The target is a histidine phosphatase family protein from Planctomycetota, possibly a single domain of it. Its binding site consists mostly of loops, with many acidic side chains among several arginines and hydrophobic residues.

Target sequence: MPRSEDDLMPGTTLWLFRPAETAWDAEQRLRGSTDLPAIEESLAELRQRVARLGDGPEYLYHPADEAAIESARIVASRFACQVRAHRDLADPDFGLLEGLSLSEFERRFESRYAEWIASPLTVIPPEGEPLADARARILDALAEIFDRHPGKRIGIVLHVTALGIVRDALARGDGSRLWERVEGRTWCTQYTLPSDAALLLGD

The binder is a nanobody (VHH), starting from: QLQLVESGGGLVQAGGSMRLSCAASGSIIGDRMGWHRQAPGKQRELVAAIQNDYTLYDDSVKGRFTISRDNTKNTVYLQMNSLKVEDTAVYYCARWVRAGRLKNLYWGQGTQVTVSS

The predicted pose of the binder on its target:
């Protein structure tokens, strides 16, 4: 292992993109693993936002759902990036909770909702994926992507929960504050990362 | 391709009742099944869903609509009581089918429900 990687390698530039919303996102319903199309109004908004970016990625990764695919095509048309799906970038499977609005979730399952807000990584949705497991696989996917493209310009499309997970990890968090990372609804964040960024996401 | 066939729609006066049926091709055991609706000029919205013994309902229909299933007939039902004019929509049966990390939604052709005042 070289003693000084920074002297020999350019850093990684990373864009995290929020995709266009589905109807469930607009209705504040838990979408998770349910594959819904993006709504046209949100696709139009994404086109406008992407058009205003001055620089962008060479490689663009996205989860396999329809809304992410449609969103990735919009980003790629602006920057002529190589586009690749990565299934492990998907939002968590929220199981039986999928389809609940946040207000119904709070009313029907007050203590689970309190846990959801305060300690999201302890949540195990019935018939779903433990959120801690989702975090592990999403961060593993990012590490694989960084290892494949050292020093390159990388874009990743992430739905709201995966986005919060990744933003929190890049802020050196343990995942407990992931909802804070998406509270402002910022559609695109850019990072300049050190050449060893994959090690920062792994164990 | 999965096939979902809705029946039971029609015209009903406000305050009335109606029962929708959705016959699925193949076994529905373990699958999430549901009903969505689309009013003119609006987005298709979730009405109710069922998986195993778990049900969920949109707030606008809770206490008035009941989703149920008969696994031996591969059929899902929506009993709609105390109907309101705002319940007027095309009602679509939906089936969640797992494909990897995703659940794809498959739709029936829809059945019109019209509630007159």

Residues are numbered sequentially along each chain, not by an antibody scheme. All structures and outcomes are computed, and none is confirmed by experiment. Each step mutates the baseline, meaning the best binder so far, and is compared with it.

## Step 1: Position 55

Q: What does Thr55→Asp do to binding strength?

A: Predicted strength is essentially unaffected, so Thr55 stays. Both residues make a backbone hydrogen bond from CDR2 to target Arg108. Aspartate adds a salt bridge there, whose benefit may be offset by the cost of shedding water.

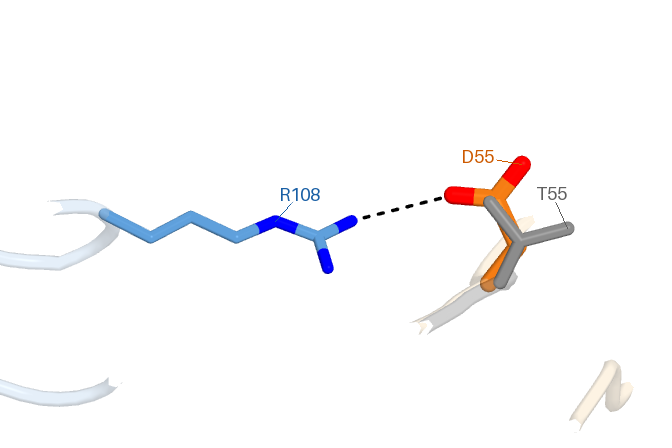
Thr55→Asp beside target Arg108, with the old side chain gray, the new one orange and the target blue. Only one of the repeated predictions is pictured each time, with dashes for its possible hydrogen bonds; the discussion ignores those that don't recur across predictions.

## Step 2: Position 101

Q: A colleague thinks Arg101→Val weakens binding. Is that so?

A: No, predicted binding is comparable, and Arg101 stays. This CDR3 arginine lies against target Asp88, Ala90 and Arg137 and forms salt bridges with Asp88 and Glu129. Valine touches only target Arg87. Relief from repulsion by Arg137 may balance the lost bridges.

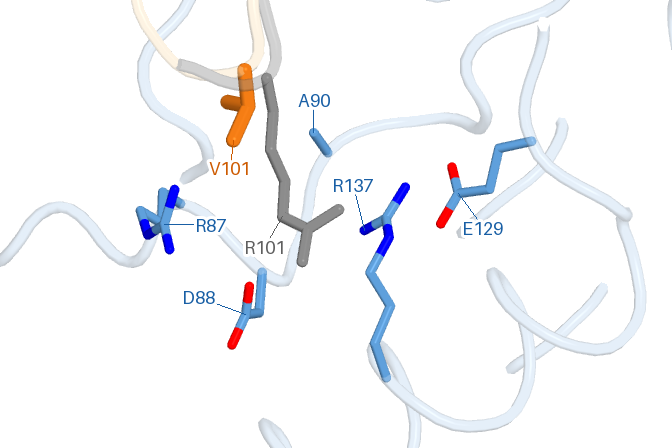
Arg101→Val with target Arg87, Asp88, Ala90, Glu129 and Arg137.

## Step 3: Position 99

Q: Does Ala99→Arg tend to improve or spoil binding?

A: It is predicted to improve it and joins the baseline. Alanine makes no lasting contact, whereas arginine reaches from CDR3 to form a salt bridge with target Asp35, a plausible source of the gain. Binder Asn52 also comes to rest against target Glu127.

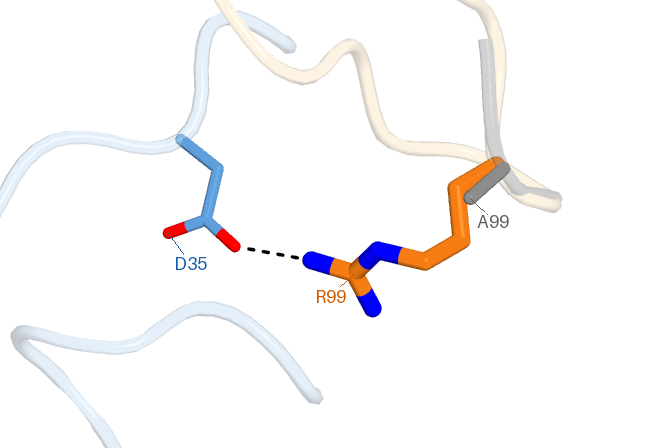
Ala99→Arg with target Asp35.

## Step 4: Position 96

Q: Is the binder improved by Trp96→Asp?

A: It appears not; predicted binding worsens, so Trp96 remains. The CDR3 tryptophan packs against target Thr34 and hydrogen-bonds to it, while aspartate holds no stable contact, probably being too short. Binder Arg32, in CDR1, also loses a hydrogen bond to the backbone of target Gly95.

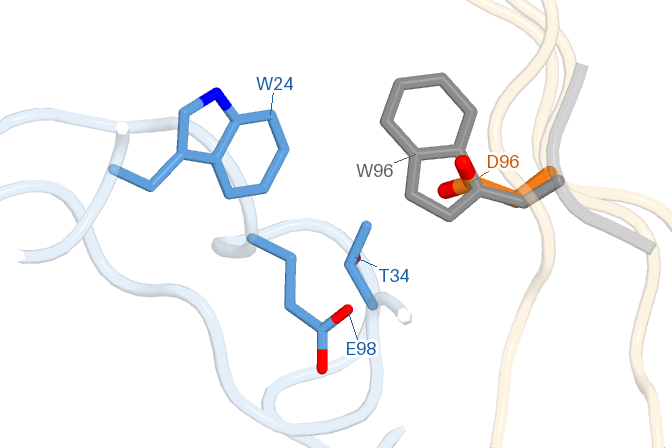
Trp96→Asp with target Trp24, Thr34 and Glu98.

## Step 5: Position 103

Q: How does Lys103→His affect binding strength?

A: Computed strength increases, and His103 is carried forward. Both residues pair the CDR3 backbone with that of target Ser33 and Asp35 and make another hydrogen bond to Ser33. Lysine's salt bridges to target Asp93 and Glu98 disappear, but binder Arg32 takes over both and packs against target Gly95, giving up its bond to the Glu98 backbone. Lysine may have been competing for acids that Arg32 serves better.

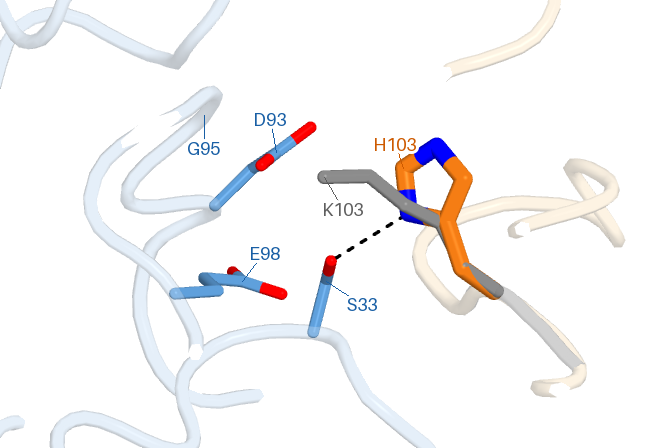
Lys103→His with target Ser33, Asp93, Gly95 and Glu98.

## Step 6: Position 58

Q: Is it true that the Asp58→Phe variant binds more poorly than the baseline?

A: No, modelled binding is similar, and Asp58 stays. This CDR2 aspartate forms a salt bridge with target Arg108 but sits near the like charge of target Glu104. Phenylalanine only grazes both, so an attraction and a repulsion probably vanish together.

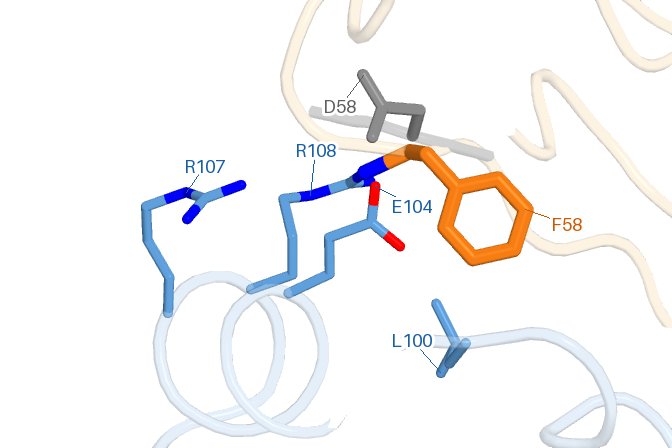
Asp58→Phe with target Leu100, Glu104, Arg107 and Arg108.

## Step 7: Positions 54 and 103

Q: Does Tyr54→Thr/His103→Tyr help or harm binding?

A: The pair is predicted to help, and both enter the baseline. In CDR2, Thr54 keeps the packing against target Leu96 and Glu127 and adds a hydrogen bond to Glu127. Binder Tyr103 retains the backbone pairing but trades histidine's extra hydrogen bond to target Ser33 for packing. Binder Arg32 gains a bond to the backbone of target Glu127. Neither mutation can be credited alone.

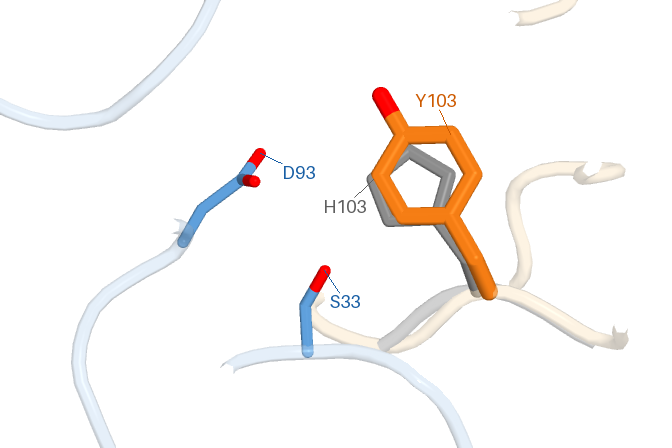
His103→Tyr with target Ser33 and Asp93.

## Step 8: Position 55

Q: Does Thr55→Leu make a better binder?

A: Apparently not; the prediction hardly moves, and Thr55 stays. Either side chain only brushes target Leu96, so the added hydrophobic bulk seems to find little to cover.

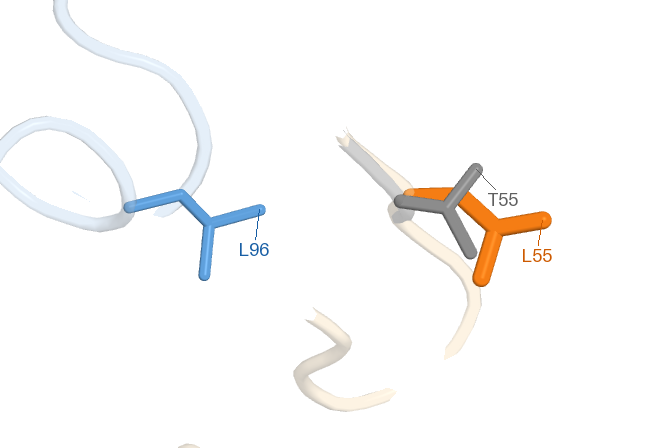
Thr55→Leu with target Leu96.

## Step 9: Positions 49 and 55

Q: What is the impact of Ala49→Tyr/Thr55→Leu?

A: Predicted binding strength decreases, and neither is kept. Leu55 was neutral alone and still only brushes target Leu96, which points to Tyr49 in CDR2. Like alanine, it packs against Leu96, and it adds a hydrogen bond to the backbone of target Glu98. However, binder Arg32 loses its bond to the backbone of target Glu127, suggesting that the large ring disturbs its surroundings.

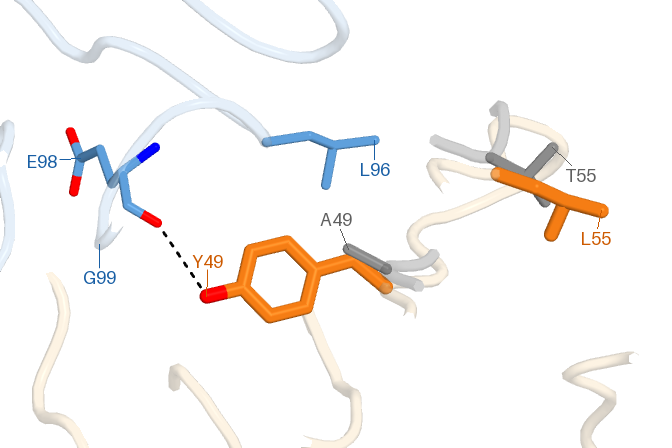
Ala49→Tyr/Thr55→Leu with target Leu96, Glu98 and Gly99.

## Step 10: Position 102

Q: A colleague expects Leu102→Ile to weaken binding. Do you agree?

A: No, computed binding is comparable, so Leu102 remains. This CDR3 leucine rests against target Asp35, Ala64 and Asp65. Isoleucine, branched differently, misses Ala64 but keeps the other two, which appears sufficient.

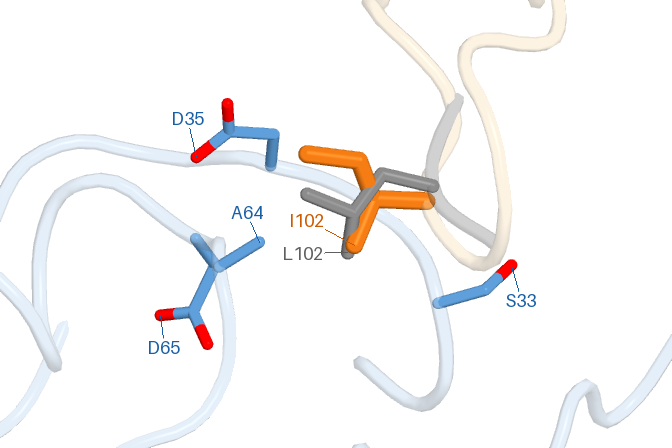
Leu102→Ile with target Ser33, Asp35, Ala64 and Asp65.

## Step 11: Position 105

Q: Would Leu105→Ser improve binding or spoil it?

A: It is predicted to do neither, and Leu105 stays. Leucine in CDR3 packs against target Trp24 and Thr34, while serine merely skims Thr34 and Leu36. Binder Asp58 also ends up near the like charge of target Glu104. The contacts do not explain why this costs so little.

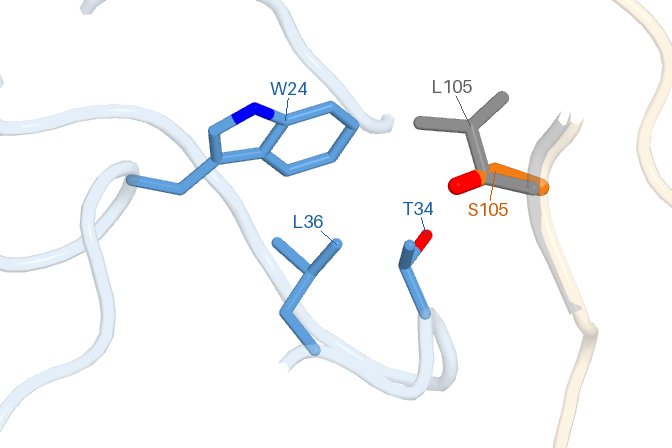
Leu105→Ser with target Trp24, Thr34 and Leu36.

## Step 12: Position 52

Q: Is the binder improved by Asn52→Gly?

A: It appears not; modelled binding holds level, and Asn52 stays. Glycine gives up this CDR2 residue's packing and hydrogen bond with target Glu127. A new hydrogen bond from binder Ser60 to target Arg108 may compensate.

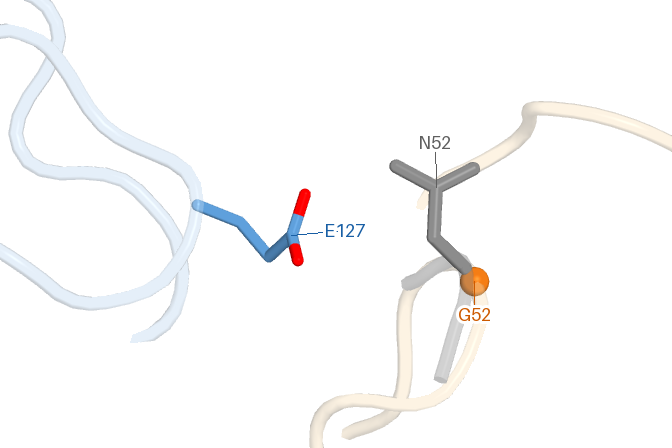
Asn52→Gly with target Glu127.

## Step 13: Position 54

Q: What effect does Thr54→Gly have on binding strength?

A: Predicted strength is about the same, so Thr54 remains. Threonine's packing against target Leu96 and Glu127 is lost, as is binder Asn52's against Glu127. Glycine still hydrogen-bonds to that glutamate through its backbone, which may be enough.

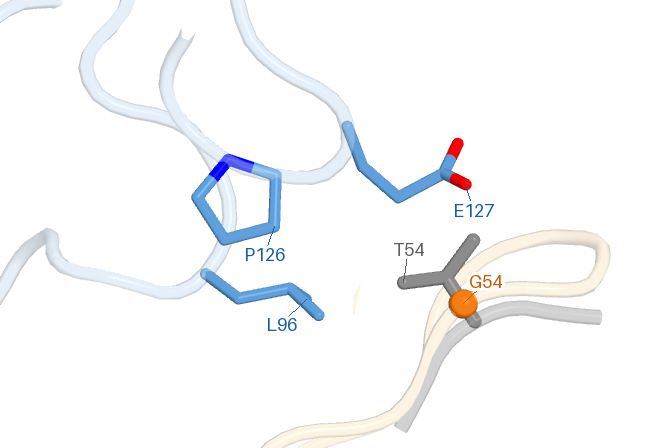
Thr54→Gly with target Leu96, Pro126 and Glu127.

## Step 14: Positions 98 and 103

Q: Does the Arg98→Gly/Tyr103→Met variant bind more poorly, as a colleague suspects?

A: No, expected binding is comparable, and the baseline stands. Arg98 in CDR3 has only a glancing contact with target Asp93 to lose. Met103 preserves the backbone pairing with target Ser33 and Asp35 and the packing against Ser33. Binder Arg32 loses its bond to target Glu127 here too, so that loss alone is unlikely to explain step 9.

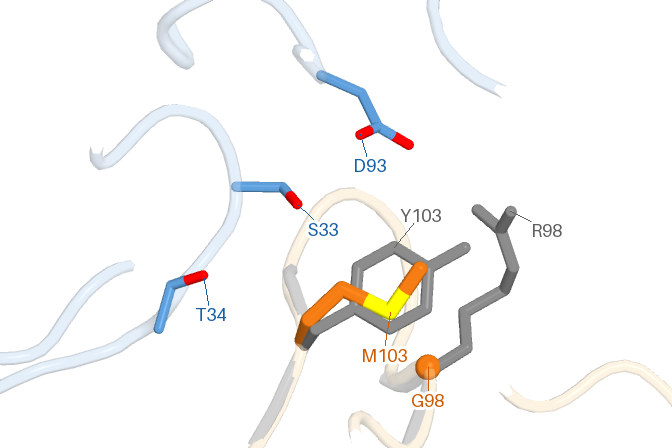
Arg98→Gly/Tyr103→Met with target Ser33, Thr34 and Asp93.

## Step 15: Position 52

Q: Does Asn52→Tyr tend to strengthen or weaken binding?

A: Neither, by the prediction, so Asn52 stays. Tyrosine loses the hydrogen bond to target Glu127 and scarcely meets that residue. Together with the glycine result, this suggests the bond is dispensable.

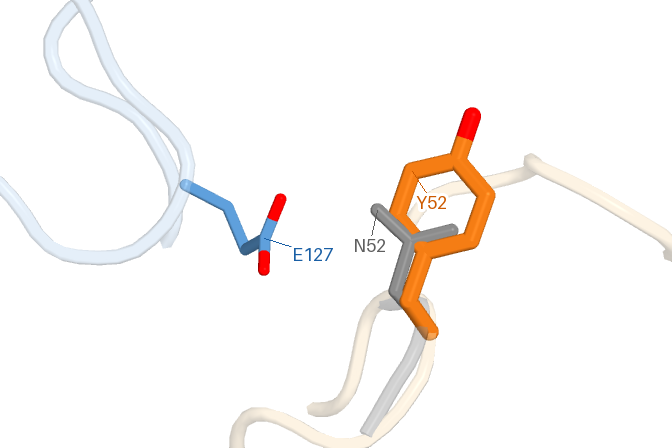
Asn52→Tyr with target Glu127.

## Step 16: Position 103

Q: Is Tyr103→Phe an improvement?

A: It appears not; computed binding is much the same, and Tyr103 stays. Phenylalanine keeps the backbone bonds to target Ser33 and Asp35 and still lies against Ser33, so the hydroxyl seems unnecessary.

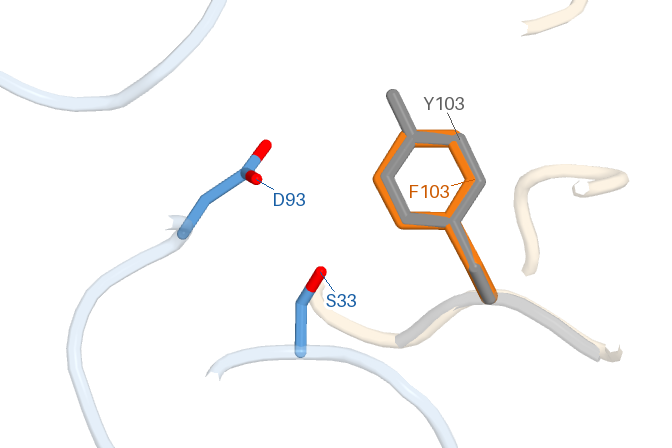
Tyr103→Phe with target Ser33 and Asp93.

## What the predictions favor

The best design comes from step 7 and carries Tyr54→Thr/Ala99→Arg/Lys103→Tyr. It is predicted to bind far better than the start, with a confidently modelled interface.

Final sequence: QLQLVESGGGLVQAGGSMRLSCAASGSIIGDRMGWHRQAPGKQRELVAAIQNDTTLYDDSVKGRFTISRDNTKNTVYLQMNSLKVEDTAVYYCARWVRRGRLYNLYWGQGTQVTVSS

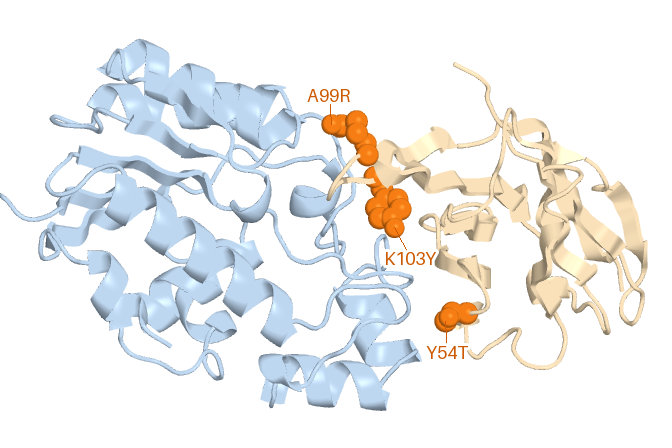
The final complex, with the target pale blue, the binder pale orange and side chains that differ from the start as orange spheres.

The predictions favor well-placed positive charge: binder Arg99 against target Asp35, and binder Arg32 against target Asp93 and Glu98. At binder position 103 they prefer an uncharged residue that keeps the backbone pairing and leaves those two acids to Arg32. Tyrosine and phenylalanine serve equally, as does methionine alongside Gly98. They also favor binder Trp96 over target Trp24 and Thr34, a small residue at binder position 49 beside target Leu96, and possibly a hydrogen bond from position 54 to target Glu127.

Binder positions 52, 55, 58, 98, 101, 102 and 105 tolerate the mutations tried, even where contacts disappear. The choices to avoid for predicted binding are aspartate at 96, lysine at 103 and, probably, a bulky ring at 49.